Designing a minibinder against dUTP diphosphatase

The target is dUTP diphosphatase, an enzyme that hydrolyses dUTP and so helps keep uracil out of DNA.

Target sequence: MAARRRIRLLPKHQRRMEEPRWGSEARDEGRTEKMEEKLKVRYHSKEIEKLTYIEGKGDWIDLRSAEERKIKKGEFCRISLGISVELPRGYEMLVAPRSSTFQNFGLIQPNSPGVVDESYCGDNDILMMPVYALRDTEIHINDRICQFRILRHQPRLCFEEVESLENEDRGGFGATGIR

Starting binder, 69 residues: QEFTPEMMEQAFPQLVFIAPWVGKDYPEYGVLLEQYRQAKTEKDKRKVFYQILEVAQDYFERKAAEANQ

Predicted complex (target, then binder):
Amino acid sequence: MAARRRIRLLPKHQRRMEEPRWGSEARDEGRTEKMEEKLKVRYHSKEIEKLTYIEGKGDWIDLRSAEERKIKKGEFCRISLGISVELPRGYEMLVAPRSSTFQNFGLIQPNSPGVVDESYCGDNDILMMPVYALRDTEIHINDRICQFRILRHQPRLCFEEVESLENEDRGGFGATGIR
Amino acid sequence: QEFTPEMMEQAFPQLVFIAPWVGKDYPEYGVLLEQYRQAKTEKDKRKVFYQILEVAQDYFERKAAEANQ
């Protein structure tokens, strides 16, 4: 008996370009169509603004509270982020507070960063932010309380024990030799 | 609910991140962060961790009170 998630085939836009030829000064970096990775998003409320990149913010995308909630100093709770996602295959998601989360809401995220793996992909696998309140606070629907990015899984590692790395030490402290 | 040892370790970098703000008003904050790093038992780590939280809570409560003036 095997229980497995039925996974769609590779994205339609995944096209393998020929291996780059060496000796070409016009490297074909800009000529290869960059594959777009799809992150499927199901919104559980029309009140939640749709995900978007923010100019100047790099790879992180804000997540928003789907709740109106008063939280007392010292309380733990989980805040619904109002979406479910399906990650592209071979990726995981990290969820972390925004730099402003502390100042705006007085919240920290226990178990940070949160890790969402690709198996968390059901219609009702809702993203949640665990929080601990440093002061009495309240949050409102659409408040941007955390952020996420996705990363490729690292390659599988084989740990080879050696007696020596057979390299010279870099030295952790500056060379002496200045006279 | 209380912080488990794992939760304390995972939350600690966040408490370090806010040190430039908290430490400006509460010089003991940086000392407490270092005491957490050096504590050898879970009991001592937990004690110091909650001291760090208390200082951070005082800071944020004071800032909230100032914003309401």

The site runs from a helix bearing the target's Phe102 and Gln103, along a loop containing Ile108 to Ser112, to strands bearing Phe76 and Tyr132, with Lys73, Leu134 and Arg135 in adjoining loops. The binder meets it with its N-terminal loop and its first and third helices. Nothing here is measured in a lab: both the structures and the outcomes are computed predictions.

Each variant is made from the template, the best design so far, and compared with it. Edited positions always belong to the binder.

1. Against the template, the Gln57 to Tyr variant loses on predicted affinity. Gln57, in the third helix, lies against the target's Lys73 and Leu134 and hydrogen-bonds to its Tyr132. The variant cannot be placed reliably on the target, so its contacts are unknown. A rigid aromatic ring may fit poorly where a slimmer, flexible amide sits. Gln57 stays.

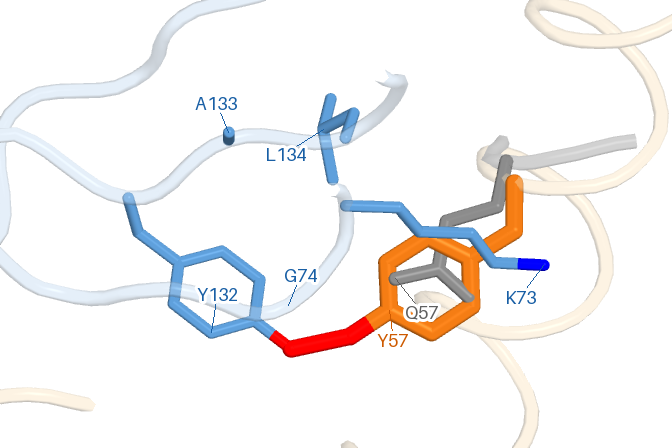
Gln57 to Tyr near the target's Lys73, Tyr132 and Leu134, with the old side chain gray, the new one orange and target residues blue. Throughout, dashed lines are the polar contacts of just the one model drawn; the text counts only contacts that most of the models share.

2. With Glu2 to Phe, Met7 to Asp and Gln57 to Ile together, predicted binding worsens sharply. In the template, Glu2 grazes the target's Phe76, and Met7 rests on that ring and on Pro110. No dependable complex emerges for the variant. Asp would bring charge to a nonpolar patch, and Ile cannot reproduce the Gln57 hydrogen bond, but the loss cannot be assigned to any one edit. None is kept.

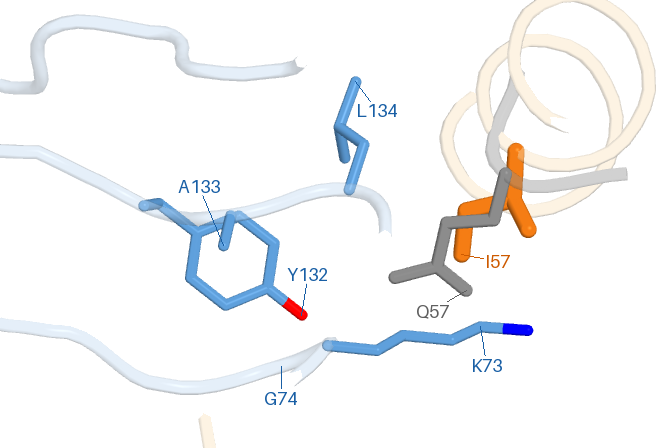
Gln57 to Ile beside the target's Lys73, Tyr132 and Leu134.

3. Our calculations indicate that Phe60 to Met strongly favors complex formation with the target. Met keeps this third-helix position's contacts with the target's Phe102, Leu134 and Arg135 and adds Gly106. Elsewhere, the binder's Val22 reaches Phe102, its Ala56 meets Leu134, and its Tyr59 hydrogen-bonds to Gln103. A flexible hydrophobic side chain may let both helices settle closer in this background. This variant becomes the template.

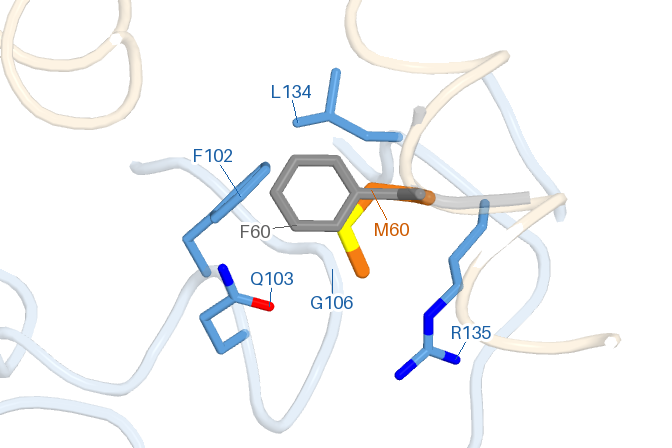
Phe60 to Met among the target's Phe102, Gly106, Leu134 and Arg135.

4. After Gln1 to Tyr, the binder is expected to show a large loss in affinity relative to the template. Either residue at the N-terminus lies against the target's Phe76. The contacts that disappear are distant: binder Val22 with Phe102, Tyr59 with Gln103, and Met60 with Gly106. This suggests a shift in how the whole binder sits, though the local contact does not explain it. The edit is dropped.

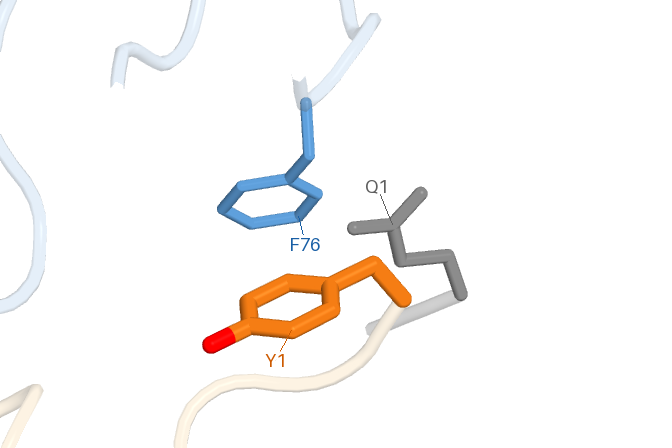
Gln1 to Tyr next to the target's Phe76.

5. Versus the template, Leu53 to Ala is predicted to bind much worse. Leu53 extends from the third helix onto the ring of the target's Tyr132, and with Ala the binder's placement becomes uncertain. A methyl group is probably too short to cover that ring and leaves a hydrophobic gap. Leu53 is retained.

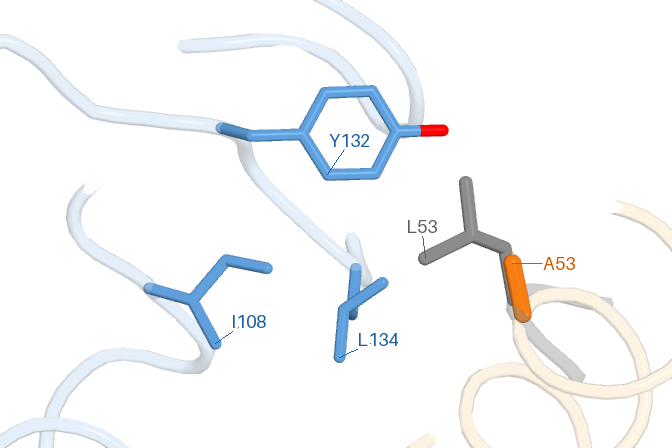
Leu53 to Ala near the target's Ile108, Tyr132 and Leu134.

6. Introduce Ala56 to Phe and what you get is a steep decline in predicted binding. Ala56, about a helical turn from Leu53, sits against the target's Leu134. The model finds no trustworthy arrangement for the variant. Where a methyl group already reaches the target, a phenyl ring likely has no room. Ala56 stays.

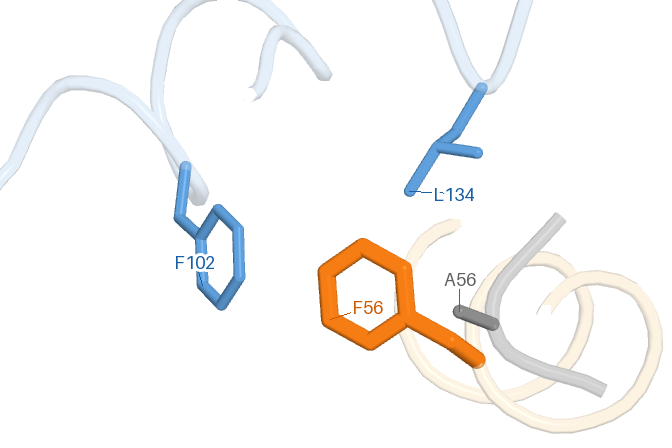
Ala56 to Phe beside the target's Phe102 and Leu134.

7. Against the template, the Gln14 to Val variant loses heavily on predicted affinity. Gln14, in the first helix, hydrogen-bonds to the backbone of the target's Gln109 and touches that residue and Ser112. The variant has no well-defined bound position. Val is short, has no polar side-chain group and is less suited to a helix, so it plausibly removes an anchor to this loop. Gln14 is kept.

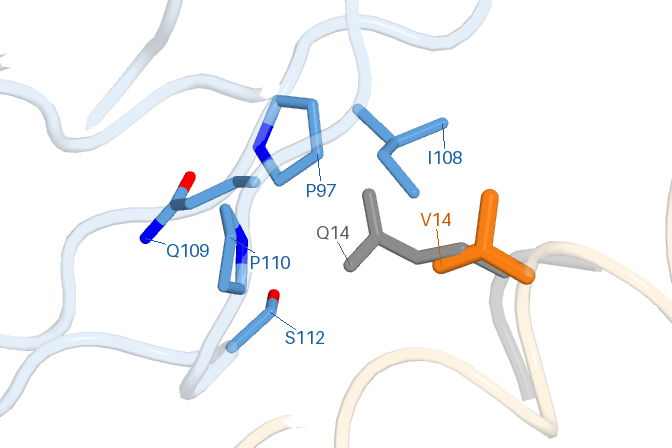
Gln14 to Val near the target's Pro97, Gln109 and Ser112.

8. Predicted binding with Gln10 to Gly improves greatly. Gln10, also in the first helix, touches and hydrogen-bonds to the target's Asn111, whereas Gly only brushes the stretch from Gln109 to Ser112. The binder also gives up contacts of Met7 with Phe76, Val22 with Phe102, and Met60 with Gly106. These losses do not explain the gain. One possibility is that removing the side chain lets the helix fit the target loop more comfortably, outweighing the hydrogen bond. This variant becomes the template.

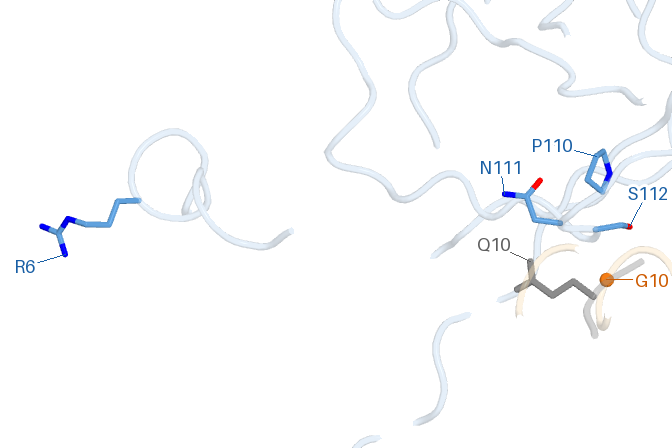
Gln10 to Gly beside the target's Pro110, Asn111 and Ser112.

9. Our calculations indicate that Glu6 to Asp, Ala11 to Gly and Glu61 to Ile together strongly disfavor complex formation. In the template, Glu6 skims the target's Pro110 and Asn111, Ala11 makes a backbone hydrogen bond with Pro110, and Glu61 forms a salt bridge with Lys73. The variant cannot be docked with confidence. Ile cannot supply the charge pair, and consecutive glycines may loosen the first helix, but these effects are not separated. The template is unchanged.

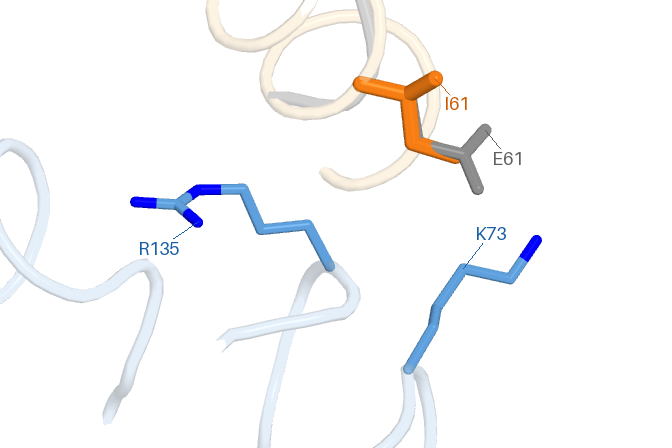
Glu61 to Ile near the target's Lys73 and Arg135.

10. After Tyr59 to Lys, the binder is expected to show a loss in affinity relative to the template. Tyr59, in the third helix, leans on the target's Phe102, while Lys finds no lasting partner. The binder's Trp21 picks up Phe102, but its Ala56 leaves Leu134. A charged, flexible chain seems a poor replacement for a ring against this aromatic surface. Tyr59 stays.

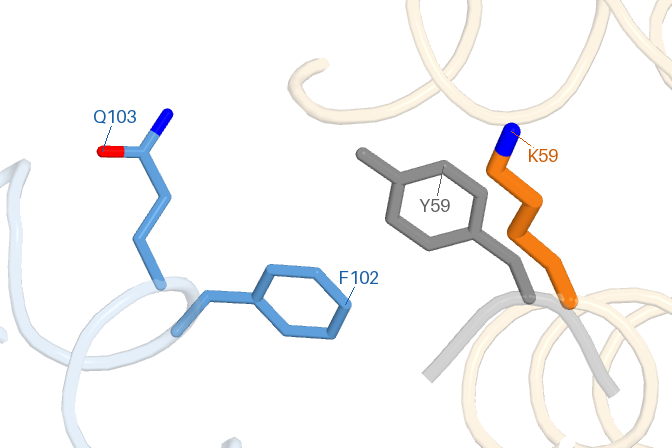
Tyr59 to Lys beside the target's Phe102 and Gln103.

11. Versus the template, the combination of Ala56 to Met, Gln57 to Arg and Glu61 to Lys is predicted to bind far worse. The original residues contact the target's Leu134, Tyr132 and Lys73, and the variant yields no reliable complex. Met may crowd Leu134, while Arg and Lys put positive charge near Lys73 and remove its salt-bridge partner. Either effect could contribute, and all the edits are discarded.

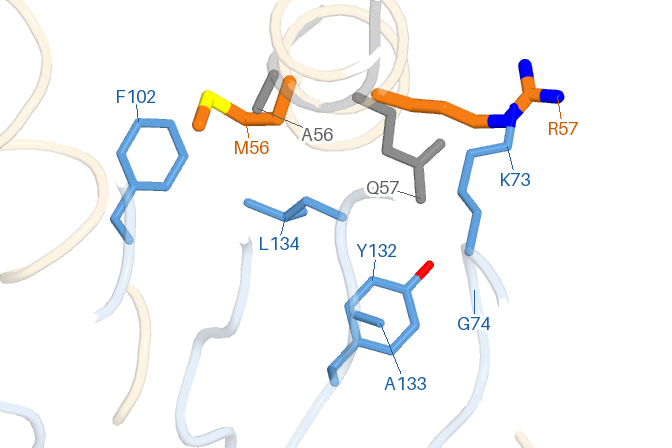
Gln57 to Arg and Ala56 to Met, with the variant laid onto the earlier design's pose, near the target's Lys73, Phe102, Tyr132 and Leu134.

12. Introduce Gln1 to Tyr, Gly10 to Ala and Ala11 to Met, and the computed result is a large decline in binding. Tyr1 loses steady contact with the target's Phe76. Ala10 touches Asn111 and makes a backbone hydrogen bond to it, and Met11 lies on Pro110 and Tyr132. The binder's Gln14, Leu15 and Trp21 also gain contacts, while its Phe3 leaves Pro110 and its Phe17 leaves Ser99. The added bulk may reposition the first helix, although Tyr1 is also unfavorable alone in variant 4. None of the edits carries forward.

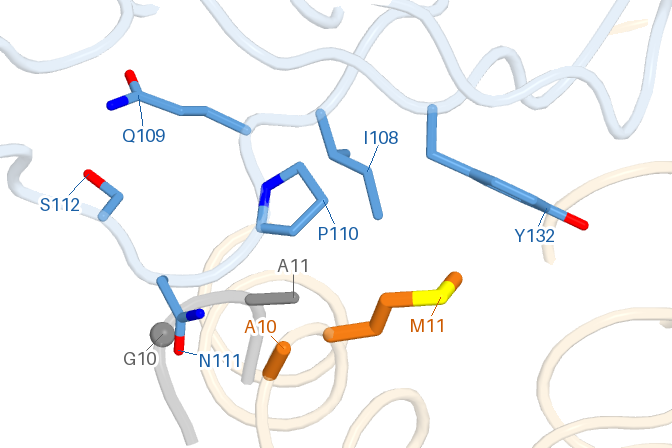
Ala11 to Met and Gly10 to Ala near the target's Pro110, Asn111 and Tyr132.

13. Against the template, the variant with Gly10 to Gln, Phe17 to Ala and Trp21 to Tyr loses badly on predicted affinity. Gln10 regains its hydrogen bond to the target's Asn111, Ala17 no longer reaches Ser99, and Tyr21 contacts Phe102 and Gln103, where Trp only grazes Gln103. Binder Met7 and Val22 recover contacts, while Gln14 loses the target's Ile108. Undoing the edit from variant 8 could account for the drop, but the other edits may share in it. The template stands.

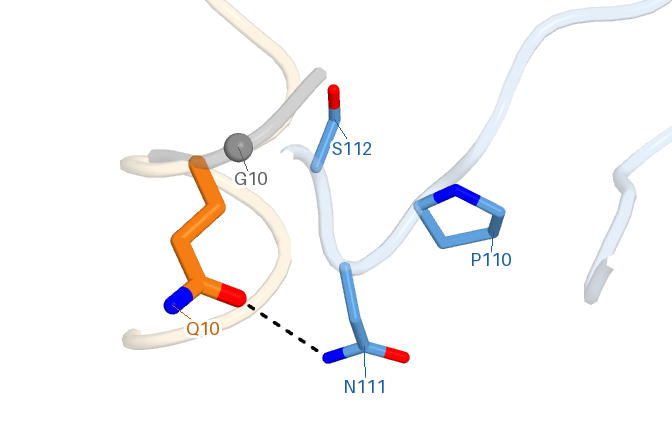
Gly10 to Gln beside the target's Pro110, Asn111 and Ser112.

14. Predicted binding with Tyr59 to Trp worsens. Trp still rests against the target's Phe102, but the binder's Ala56 parts from Leu134, as it does with Lys59. Aromatic character alone appears insufficient, and the size and shape of Tyr may seat the third helix better than either replacement. Tyr59 is retained.

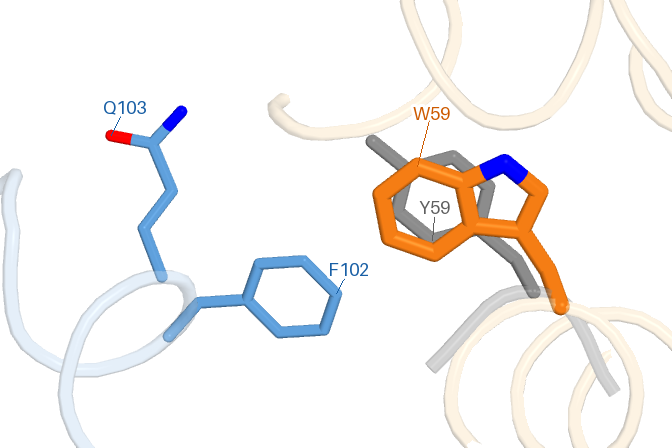
Tyr59 to Trp next to the target's Phe102 and Gln103.

15. Our calculations indicate that Gln1 to Val disfavors complex formation. Val keeps the contact with the target's Phe76, and the binder's Met7 returns to that ring, so the contacts do not account for the loss. As with Tyr, a more hydrophobic residue here fails to help, perhaps because an exposed chain end suits a polar one. Gln1 stays.

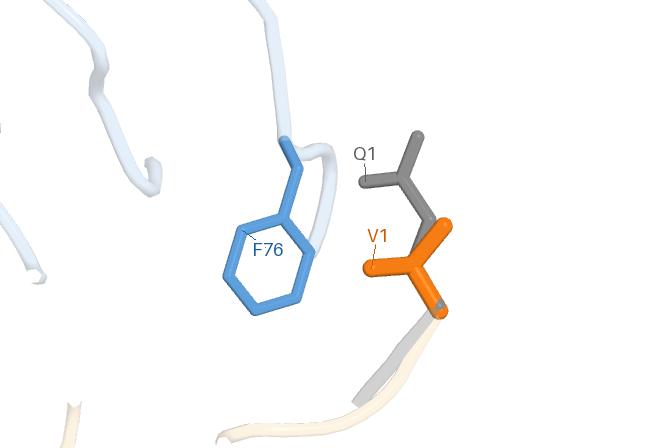
Gln1 to Val beside the target's Phe76.

16. After Glu6 to Val, the binder is expected to show rough parity in affinity with the template. Both residues only skim the target's Pro110 and Asn111, and the binder's Met7 regains Phe76. This position near the start of the first helix seems too peripheral for its charge to matter much. The edit is not adopted.

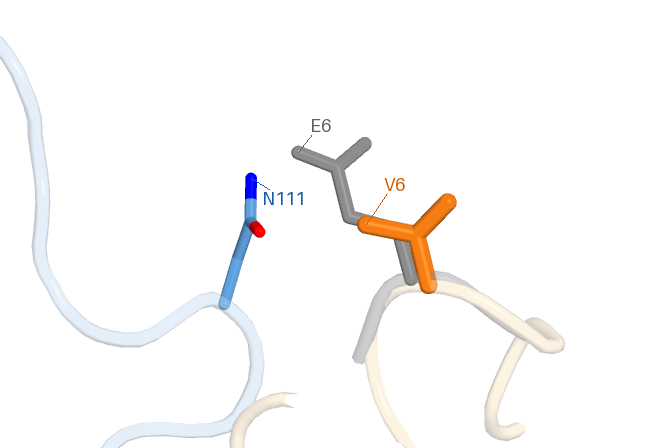
Glu6 to Val near the target's Asn111.

17. Versus the template, the combination of Glu6 to Gln, Pro20 to Gln and Met60 to Phe is predicted to bind better. Gln6 just brushes the target's Asn111, and neither residue at position 20 holds a target contact. Phe60 keeps the Met contacts with Phe102, Leu134 and Arg135 and adds Gly106. The binder's Trp21 and Val22 both reach Phe102, although Gln57 loses its hydrogen bond to Tyr132 and Glu61 retains only its salt bridge with Lys73. Removing a proline may regularize the first helix, but no edit is isolated, so this does not show that Phe now beats Met. All three carry forward.

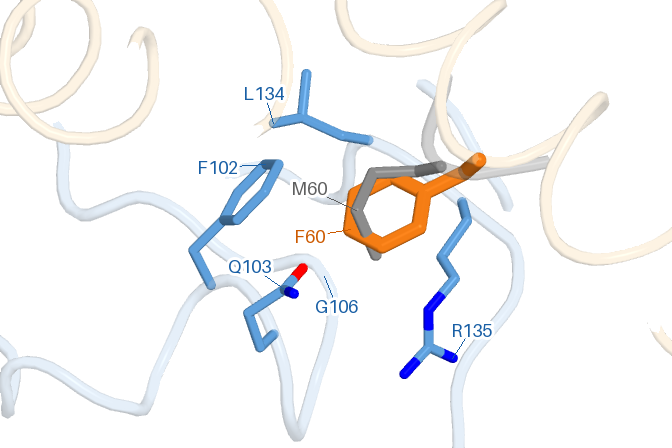
Met60 to Phe among the target's Phe102, Gly106, Leu134 and Arg135.

Variant 17 is the best design overall and is predicted to bind far better than the start, with a confidently modelled interface. Its net edits are Glu6 to Gln, Gln10 to Gly and Pro20 to Gln.

Final binder: QEFTPQMMEGAFPQLVFIAQWVGKDYPEYGVLLEQYRQAKTEKDKRKVFYQILEVAQDYFERKAAEANQ

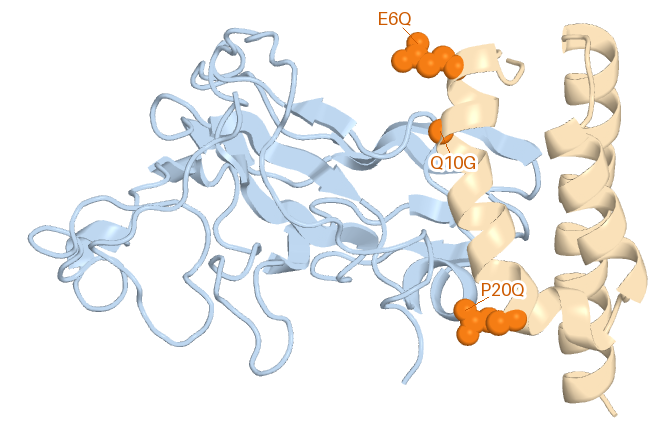
The final complex, with the target pale blue, the binder pale orange and side chains that differ from the start as orange spheres.

The predictions favor a binder that surrounds the target's Phe102 with hydrophobic side chains: Ile18, Trp21, Val22, Tyr59 and Phe60. Position 60 can be Met or Phe, depending on the background, while position 59 prefers Tyr, which can also hydrogen-bond to the target's Gln103. In the third helix, they favor Leu53 over the target's Tyr132, a small Ala56 against Leu134, and Gln57 nearby. Along the target's Gln109 to Ser112 loop, they favor Gly10, with no side chain, and Gln14, with an amide that reaches the backbone. Gln1, Phe3 and Met7 cover the target's Phe76, and Glu61 pairs with Lys73, though Phe3, Met7 and Glu61 are never edited alone. Position 6 appears tolerant.

The calculations argue against shortening Leu53, putting Val at 14, placing Phe at 56 or Tyr at 57, using Tyr or Val at 1, and replacing Tyr59 with Lys or Trp. Combined edits also caution against positive charge near the target's Lys73 and added bulk at binder positions 10 and 11. On this target, an extra contact or hydrogen bond does not by itself signal better predicted binding.